Designing a minibinder against a DUF1579 domain-containing protein

The target is a DUF1579 domain-containing protein from Pseudomonadota, or possibly one domain of it: MKLLGFLEGRWSGTAPDGSIFYEAYDRPDAFTLRSRRYKDARFAEETDGSVVSLKNGQITSTWGKYVWRATGVSDGFASFEPVNAPSAFAWRRIDADTVEVTQKWTDEKGLVQSYALELRRVR

The starting binder is: GAASSSESSEERRRQRRILEEVRRILREESREMRREDPDDLSDEELLEEFERRFERQVRRRMPAEDVASALALALFLMARSGGPEAYVRAIRRQ

Predicted structure:
Amino acid sequence: MKLLGFLEGRWSGTAPDGSIFYEAYDRPDAFTLRSRRYKDARFAEETDGSVVSLKNGQITSTWGKYVWRATGVSDGFASFEPVNAPSAFAWRRIDADTVEVTQKWTDEKGLVQSYALELRRVR
Amino acid sequence: GAASSSESSEERRRQRRILEEVRRILREESREMRREDPDDLSDEELLEEFERRFERQVRRRMPAEDVASALALALFLMARSGGPEAYVRAIRRQ
Repeated sequence: MKLLGFLEGRWSGTAPDGSIFYEAYDRPDAFTLRSRRYKDARFAEETDGSVVSLKNGQITSTWGKYVWRATGVSDGFASFEPVNAPSAFAWRRIDADTVEVTQKWTDEKGLVQSYALELRRVR
Repeated sequence: GAASSSESSEERRRQRRILEEVRRILREESREMRREDPDDLSDEELLEEFERRFERQVRRRMPAEDVASALALALFLMARSGGPEAYVRAIRRQ
């Protein structure tokens, strides 16, 4: 879980529909990275969130009913395969103030598709 | 190169068109369920029914090759738009 520390802090990004979203990450304990989403840049009114947990040597991410399992964690990088979600995702640190989030899936023709967005740190 | 750049632009335009249709279907199904006023469903049951209707409409209305992309992009959109609870609240509001 220490290797996920690059995600800690407050972030903004542009959603696939063009809207602006806000997320904050913290570590409530040594085994947990918690993401909370917010209505606006004040980071005052939480809407929902997700949890990355280390349990029994396994790292999982949970959002609502969806679960992912970690496939790789290294300095500035974490990748997850879906258990019951339609896509895989990954975080990659670009620099101190920028993280790329990539989603990947396989379409009906067997071709790998991807979508990426950037989280920009908010001070 | 140029061929790679052209494919990236074309794929981005395709994903944008898929997202537009996904948003349209989500809004239509939310409005339909709100009109039905489903008082006899729990929030979990309401979300399951909403998701079932959404997937059915994606499979019916979209080209077969776009269905997987629609479902994946819809998840990412929902994750960044207040999550599944936001849709339950929208369905129950008058």

Every structure and effect described here is a computed prediction that no experiment has verified.

Each mutant is made from, and compared with, the best design so far, called the incumbent. The first carries L19R and R23K, both in the binder's helix 1, where Leu19 rests on the target's Pro16 and Arg23 forms a salt bridge with the neighboring Asp17. This mutant's predicted grip on the target is far looser than before. The model cannot place it reliably, so no new contacts can be read. Putting a charge against a nonpolar proline ring is a plausible cause, though either substitution could be responsible.

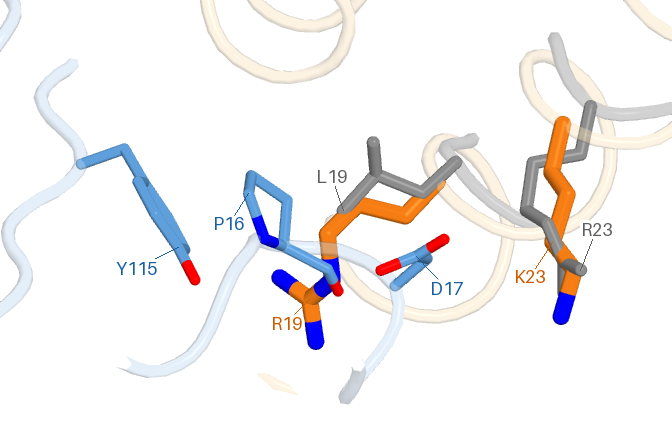
L19R and R23K near the target's Pro16 and Asp17, with old side chains in gray, new ones in orange and target residues in blue. Here and below, any dashes link polar atoms that lie close in one sampled model; some don't hold up in repeat predictions, and the text doesn't count them.

The second mutant combines E65M and L75Y in helix 3. Glu65 lies against the target's Lys109, and Leu75 sits in a pocket formed by the target's Trp63, Tyr66, Trp68 and Pro86. When both enter the incumbent, predicted binding is greatly weakened. Again no trustworthy pose emerges. One substitution removes a charge and the other adds bulk, but their effects cannot be separated here.

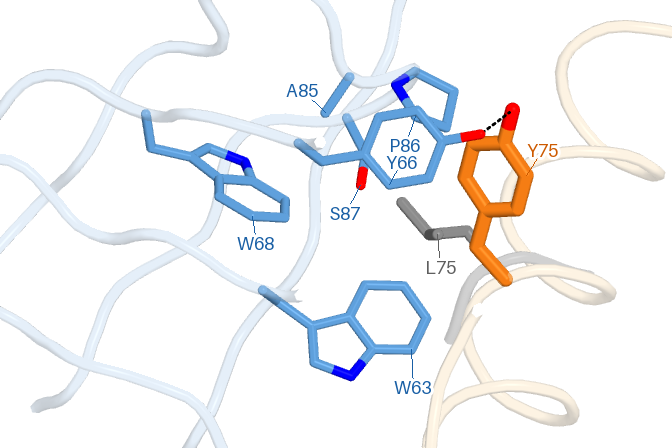
L75Y among the target's Trp63, Tyr66, Trp68 and Pro86.

Next come L19D, at the contact with the target's Pro16, and E51D, which shortens a helix 2 residue salt-bridged to the target's Lys65. The pair may render the binder much less potent at binding the target. The pose is too uncertain to interpret, but this is another loss involving a charge at position 19, which suggests that Pro16 prefers a nonpolar partner.

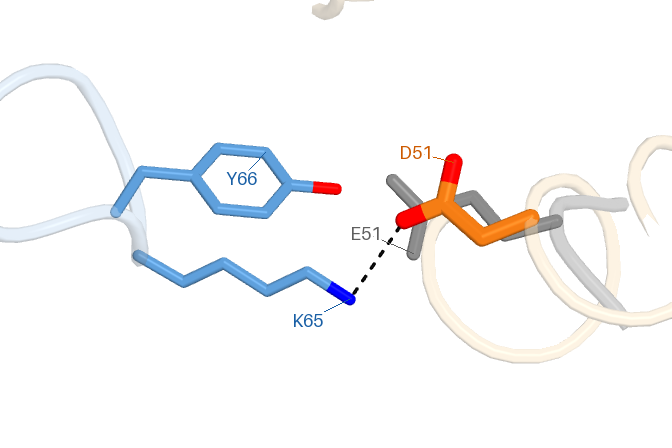
E51D beside the target's Lys65 and Tyr66.

Now consider Q15N with R80E. Gln15, in helix 1, hydrogen-bonds to the backbone of the target's Ser114. Arg80, in helix 3, lies on the target's Ala15 and Phe21 and pairs with Glu23, though close to the like-charged Arg37. Introducing both sharply lowers the binder's predicted affinity. The shorter Asn15 only grazes Ser114. Glu80 hydrogen-bonds to the target's Ser19 but gives up the packing and salt bridge, and brings its negative charge near Asp17. The binder's Arg23 also stops packing on Asp17, while its Arg59 gains a salt bridge to the target's Glu108. Lost contacts and repulsion probably outweigh the gains. The starting design remains the incumbent.

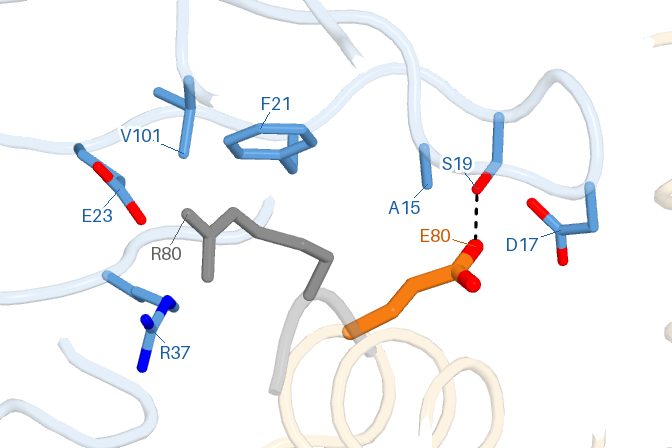
R80E with the target's Ala15, Asp17, Ser19, Phe21, Glu23 and Arg37.

The following mutant has G1S, at the free amino terminus, and F76I, in helix 3, where Phe76 contacts the target's Pro16, Val101, Gln103, Tyr115 and Leu117. The pair seems to enhance predicted affinity, and this mutant becomes the incumbent. Ser1 makes no lasting contact, while Ile76 keeps Pro16, Gln103 and Tyr115. The binder's Leu77 now reaches Pro16 and its Arg80 reaches Leu117, although Arg23 loses its salt bridge and Ala68 its packing on the target's Asp107. A smaller side chain may let the helix settle more comfortably, but F76I is not tested alone.

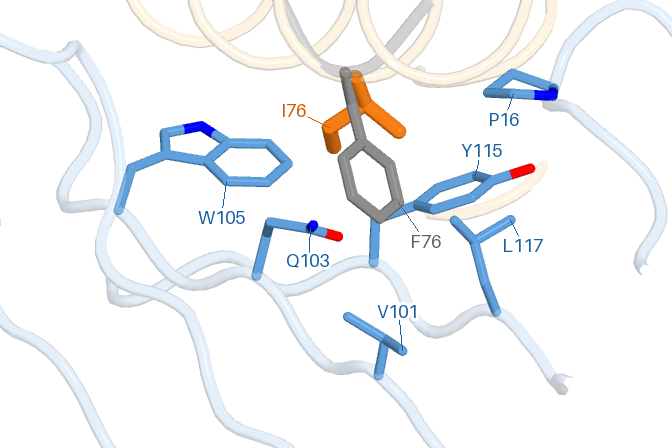
F76I with the target's Pro16, Val101, Gln103, Tyr115 and Leu117.

E51D and L75Y now appear together, altering the binder's salt bridge to Lys65 and its leucine in the Trp63 pocket. The mutant's modelled grip is no tighter or looser than before. Asp51 keeps the salt bridge, and Tyr75 meets the same target residues as leucine. This points toward L19D and E65M as causes of the earlier losses, with the caution that the background now includes Ile76.

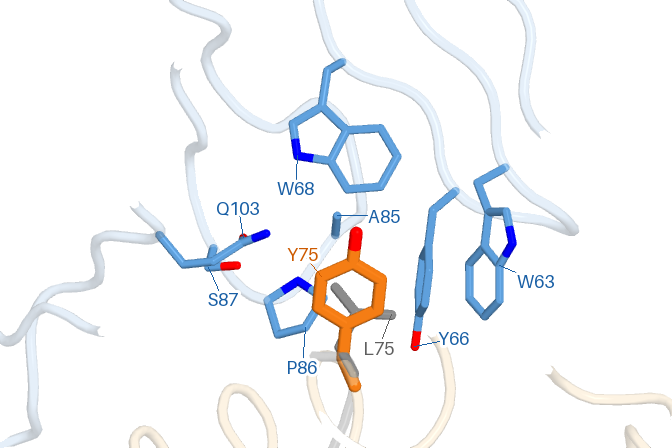
L75Y against the target's Trp63, Tyr66, Trp68 and Pro86.

Take Q15H with S81R. Gln15 bonds to the target's Ser114 backbone, and Ser81, in helix 3, only brushes the target's Ala15, Asp17 and Ser19. With both in the incumbent, predicted binding is essentially unchanged. His15 trades its bond for one to the target's Gln113 and leans on Trp105, while Arg81 forms a salt bridge with Asp17. An exposed ion pair may earn little, since both charges are already well solvated.

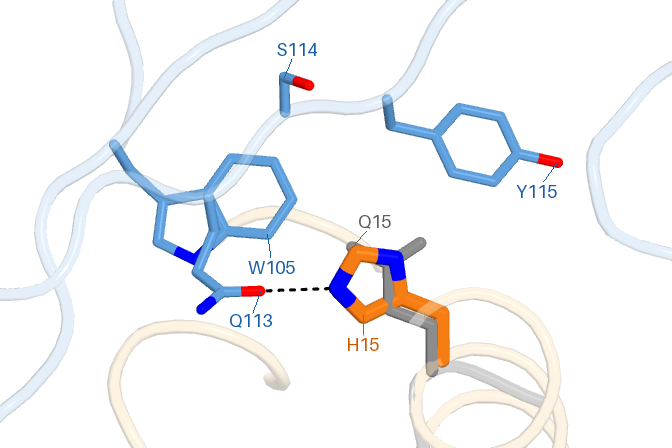
Q15H near the target's Trp105, Gln113 and Ser114.

A79K and P84R lie on either side of the turn from helix 3 into helix 4. Both original residues touch the target's Trp63, and Ala79 has a backbone hydrogen bond to the target's Arg37. The pair may render the binder more potent at binding, and the mutant takes over as incumbent. Lys79 keeps alanine's contacts. Arg84 lies along the target's Trp63 and Gly64 and holds its Asp48 through a salt bridge and a backbone hydrogen bond, while the binder's Glu85 comes to rest on the target's Thr47. Arginine suits a site with an aromatic ring beside an acid, so it is the likelier contributor, though neither substitution is isolated.

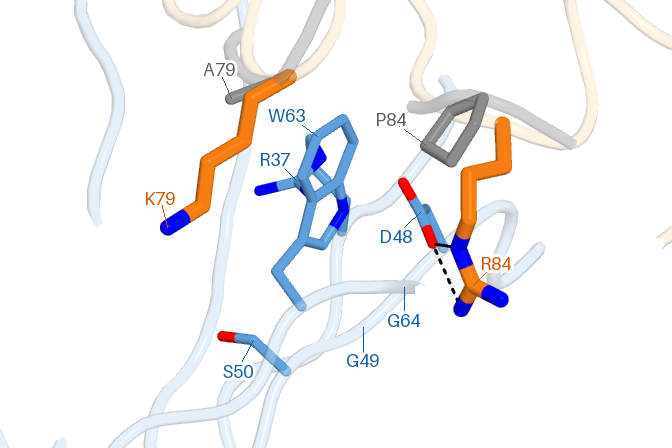
P84R and A79K with the target's Arg37, Asp48, Trp63 and Gly64.

A64V and A68I enlarge two alanines early in helix 3. Ala64 skims the target's Glu108, and Ala68 has a backbone hydrogen bond to it. Introducing them keeps predicted affinity about level. Val64 stays peripheral, while Ile68 retains the bond and adds packing on the target's Trp105, Asp107 and Glu108. This largely polar edge may offer little reward for hydrophobic bulk.

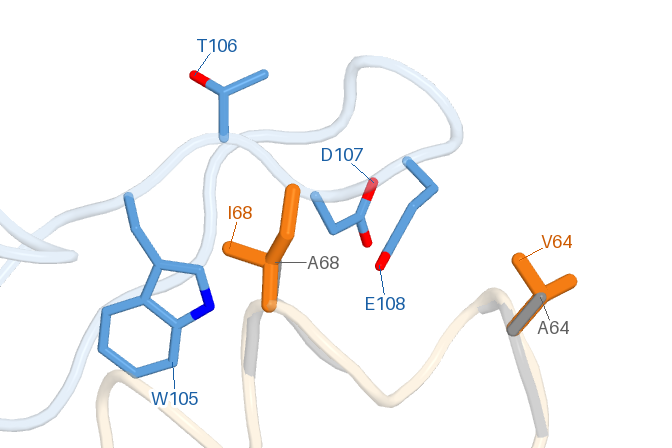
A68I and A64V beside the target's Trp105, Asp107 and Glu108.

In the mutant with R14K and L77F, the residues replaced are Arg14 of helix 1, lightly touching the target's Asp107 and Gln113, and Leu77 of helix 3, resting on its Pro16 and Asp17. The pair seems to leave modelled affinity intact. Lys14 has no stable contact, Phe77 keeps only Asp17, and the binder's Arg80 slips off the target's Leu117. These contacts appear individually modest.

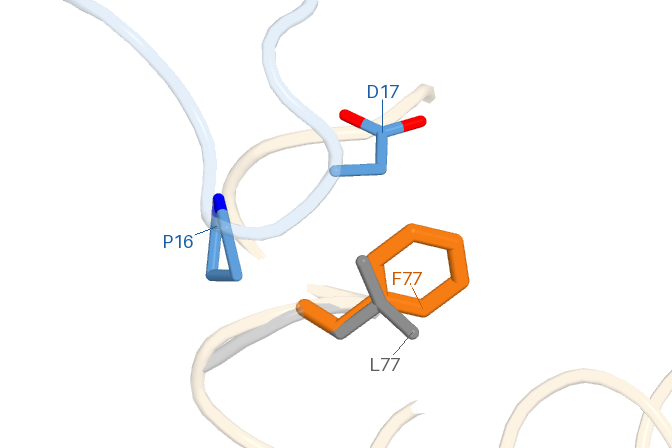
L77F next to the target's Pro16 and Asp17.

Next are E48D and R80Y. The binder's Glu48, in helix 2, has no regular partner. Arg80 lies on the target's Ala15, Phe21 and Leu117, between the attraction of Glu23 and the repulsion of Arg37. This mutant's predicted grip is tighter than before, making it the incumbent. The binder's new Asp48 only skirts the target's Lys65. Tyr80 gives up the salt bridge but keeps the nonpolar contacts and packs against Arg37. Hydrogen bonds also appear from the binder's Glu11, Glu51 and Arg84 to the target's Gln113, Tyr66 and Gly49 backbone, respectively. A neutral ring plausibly suits this patch because it covers nonpolar surface without repelling either kind of charge, although E48D may contribute.

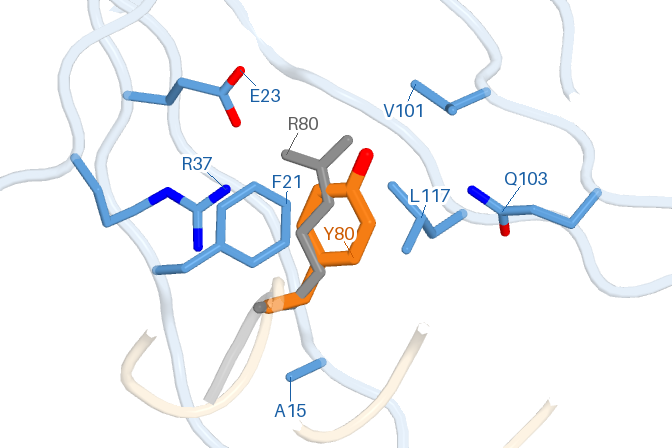
R80Y with the target's Ala15, Phe21, Glu23, Arg37 and Leu117.

E7L changes a helix 1 residue with no regular partner, and L75F changes the leucine in the target's Trp63 pocket. When they enter the incumbent, computed binding stays much the same. Leu7 makes only glancing contact, and Phe75 keeps the pocket contacts and adds the target's Ala85. The binder's Glu11 gains packing on the target's Leu111, while its Arg84 loses packing on the target's Asp48. The pocket appears to accept a ring without rewarding it.

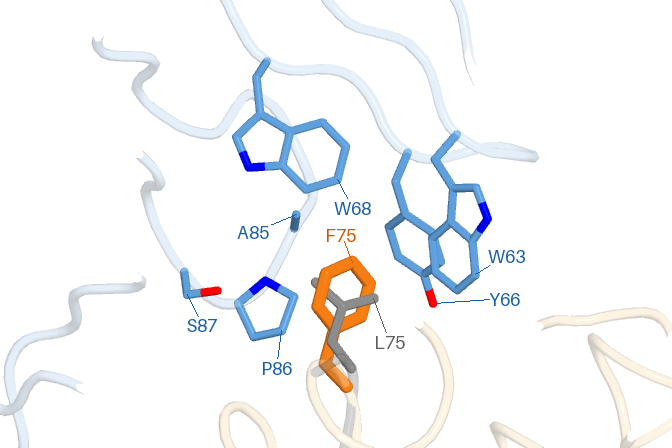
L75F among the target's Trp63, Tyr66, Trp68, Ala85 and Pro86.

E85Q and A86G fall in helix 4, where Glu85 rests on the target's Thr47 and Ala86 makes no lasting contact. They may leave the binder about equally potent at binding. Gln85 still lies on Thr47 and Gly86 stays clear, so this contact probably needs no charge.

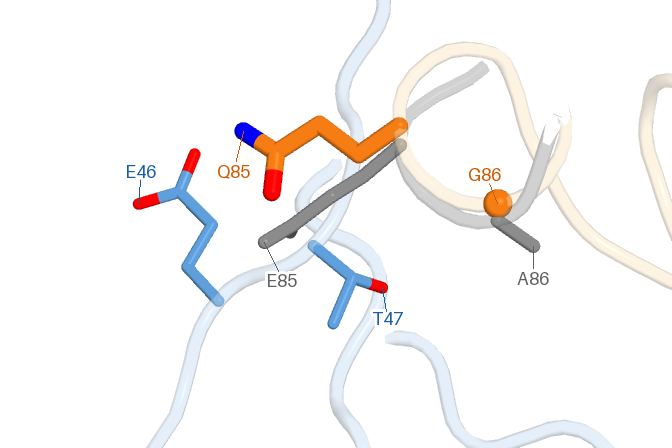
E85Q and A86G near the target's Glu46 and Thr47.

A2G alters a residue away from the interface, and A68T alters the alanine whose backbone bonds to the target's Glu108. Introducing them preserves the predicted affinity. Gly2 remains unengaged. Thr68 adds a hydrogen bond to Glu108 and touches the target's Trp105, and the binder's Ala72 reaches the target's Pro86. The new bond may merely replace one to water.

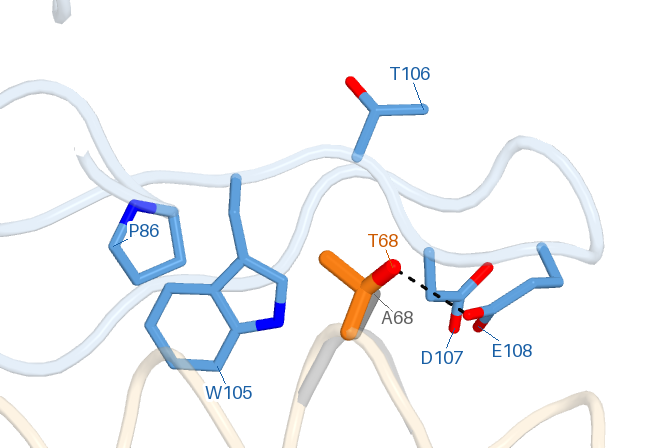
A68T beside the target's Pro86, Trp105 and Glu108.

A2G is then paired with A3P, at the start of helix 1, where neither alanine engages the target. The pair seems to leave predicted affinity intact. The new residues make no lasting contact either, and a helix generally tolerates proline in its first turn.

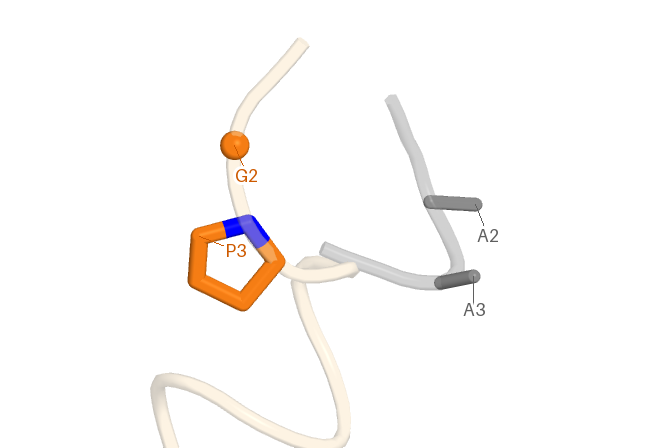
A2G and A3P, with the old binder laid onto the new pose and no target residue close enough to draw.

Consider E51R with E85D. Glu51 pairs with the target's Lys65 and hydrogen-bonds to its Tyr66, and Glu85 lies on its Thr47. The mutant's expected grip is about the same as before. Arg51 loses both bonds, but the binder's Glu44 takes up a salt bridge with Lys65. Asp85 stays on Thr47 and adds a hydrogen bond between backbones. A nearby acid can apparently compensate for the charge reversal.

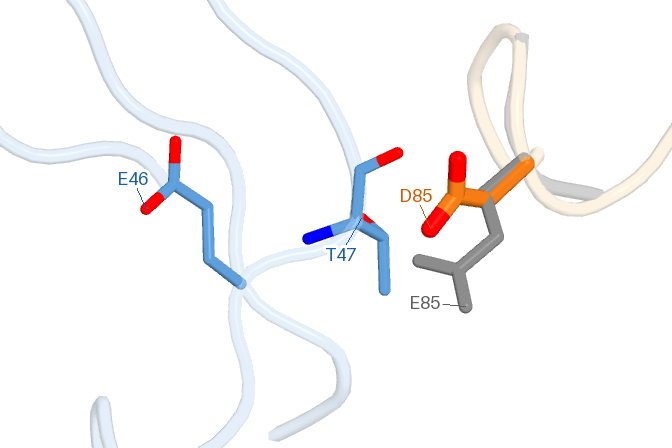
E85D next to the target's Glu46 and Thr47.

E51V removes the same acid, while I76V trims the residue lying on the target's Pro16, Gln103 and Tyr115. With both introduced, predicted binding is essentially unchanged. Val76 keeps those partners. Val51 only grazes the target's Tyr66, but the binder's Glu44 and Asp48 move against Lys65, and its Glu85 bonds backbone to backbone with the target's Thr47. Again helix 2 seems able to cover for Glu51.

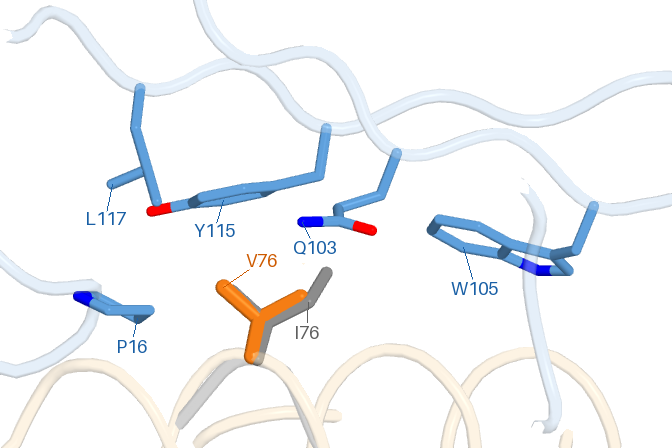
I76V with the target's Pro16, Gln103 and Tyr115.

A64L and A68S replace the alanines that skim and bond to the target's Glu108. They may leave the binder as potent at binding as the incumbent. Leu64 remains marginal, and Ser68 adds a hydrogen bond to Glu108. As with threonine, a hydroxyl here probably gains little over solvation.

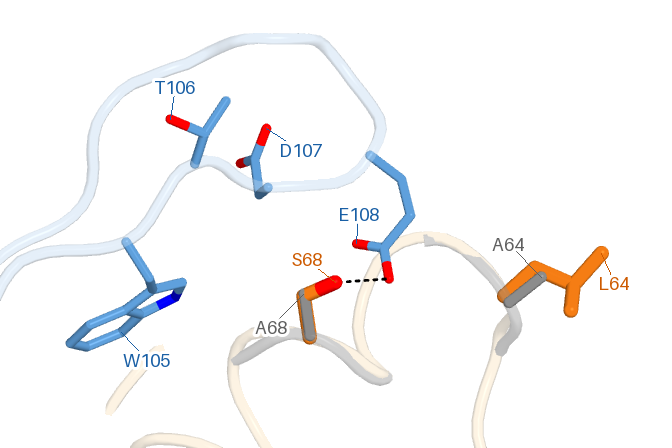
A68S and A64L near the target's Asp107 and Glu108.

E65K reverses the charge lying against the target's Lys109, and L75M replaces the leucine in its Trp63 pocket. Introducing them keeps the predicted affinity. Lys65 of the binder hardly touches the target, and Met75 retains the pocket contacts. The binder's Ala72 reaches the target's Pro86, while its Glu51 loses the bond to Tyr66. An acid at position 65 thus appears dispensable in this background, and the contacts leave the large loss with E65M and L75Y unexplained.

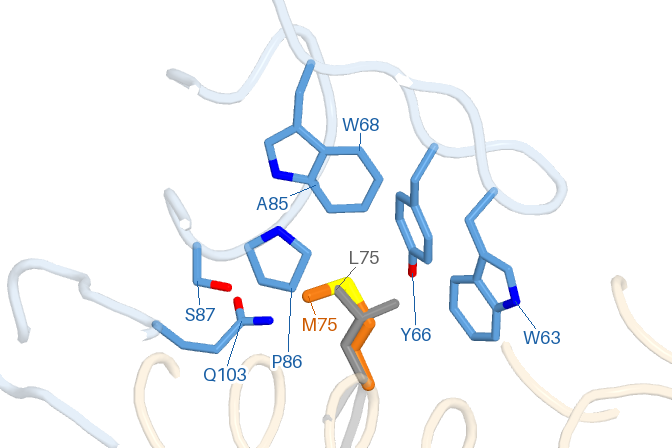
L75M among the target's Trp63, Tyr66, Trp68 and Pro86.

The best design carries G1S, E48D, F76I, A79K, R80Y and P84R. It has a confidently modelled interface and is predicted to bind far better than the start. Its sequence is: SAASSSESSEERRRQRRILEEVRRILREESREMRREDPDDLSDEELLDEFERRFERQVRRRMPAEDVASALALALILMKYSGGREAYVRAIRRQ

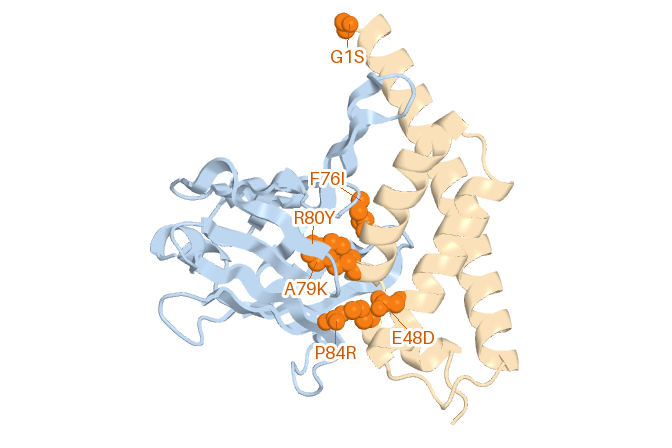
The final complex, with the target in pale blue, the binder in pale orange and side chains that differ from the start as orange spheres.

The predictions favor a binder that lays helix 3 across the target's strands. Ser69, Ala72 and Leu73, never varied here, cover the target's Trp105. Position 75 fills the pocket of Trp63, Tyr66, Trp68 and Pro86, where leucine suffices and methionine or an aromatic ring is tolerated in the improved designs. Position 76 favors a compact branched side chain, isoleucine or valine, against Pro16, Gln103 and Tyr115. Position 80 favors tyrosine against Phe21, Arg37 and Leu117, and position 84 favors arginine between the target's Trp63 and Asp48, with Lys79 alongside. Each preference comes from paired substitutions and remains an inference.

On helix 1, the predictions favor keeping nonpolar Leu19 on the target's Pro16, and glutamine or histidine at position 15 to reach Gln113 or Ser114. They argue against a charge at position 19 and an acid at position 80, especially together with a shortened side chain at 15. Changes at the amino terminus, and extra bulk or hydrogen bonds at positions 64 and 68, bring no predicted gain.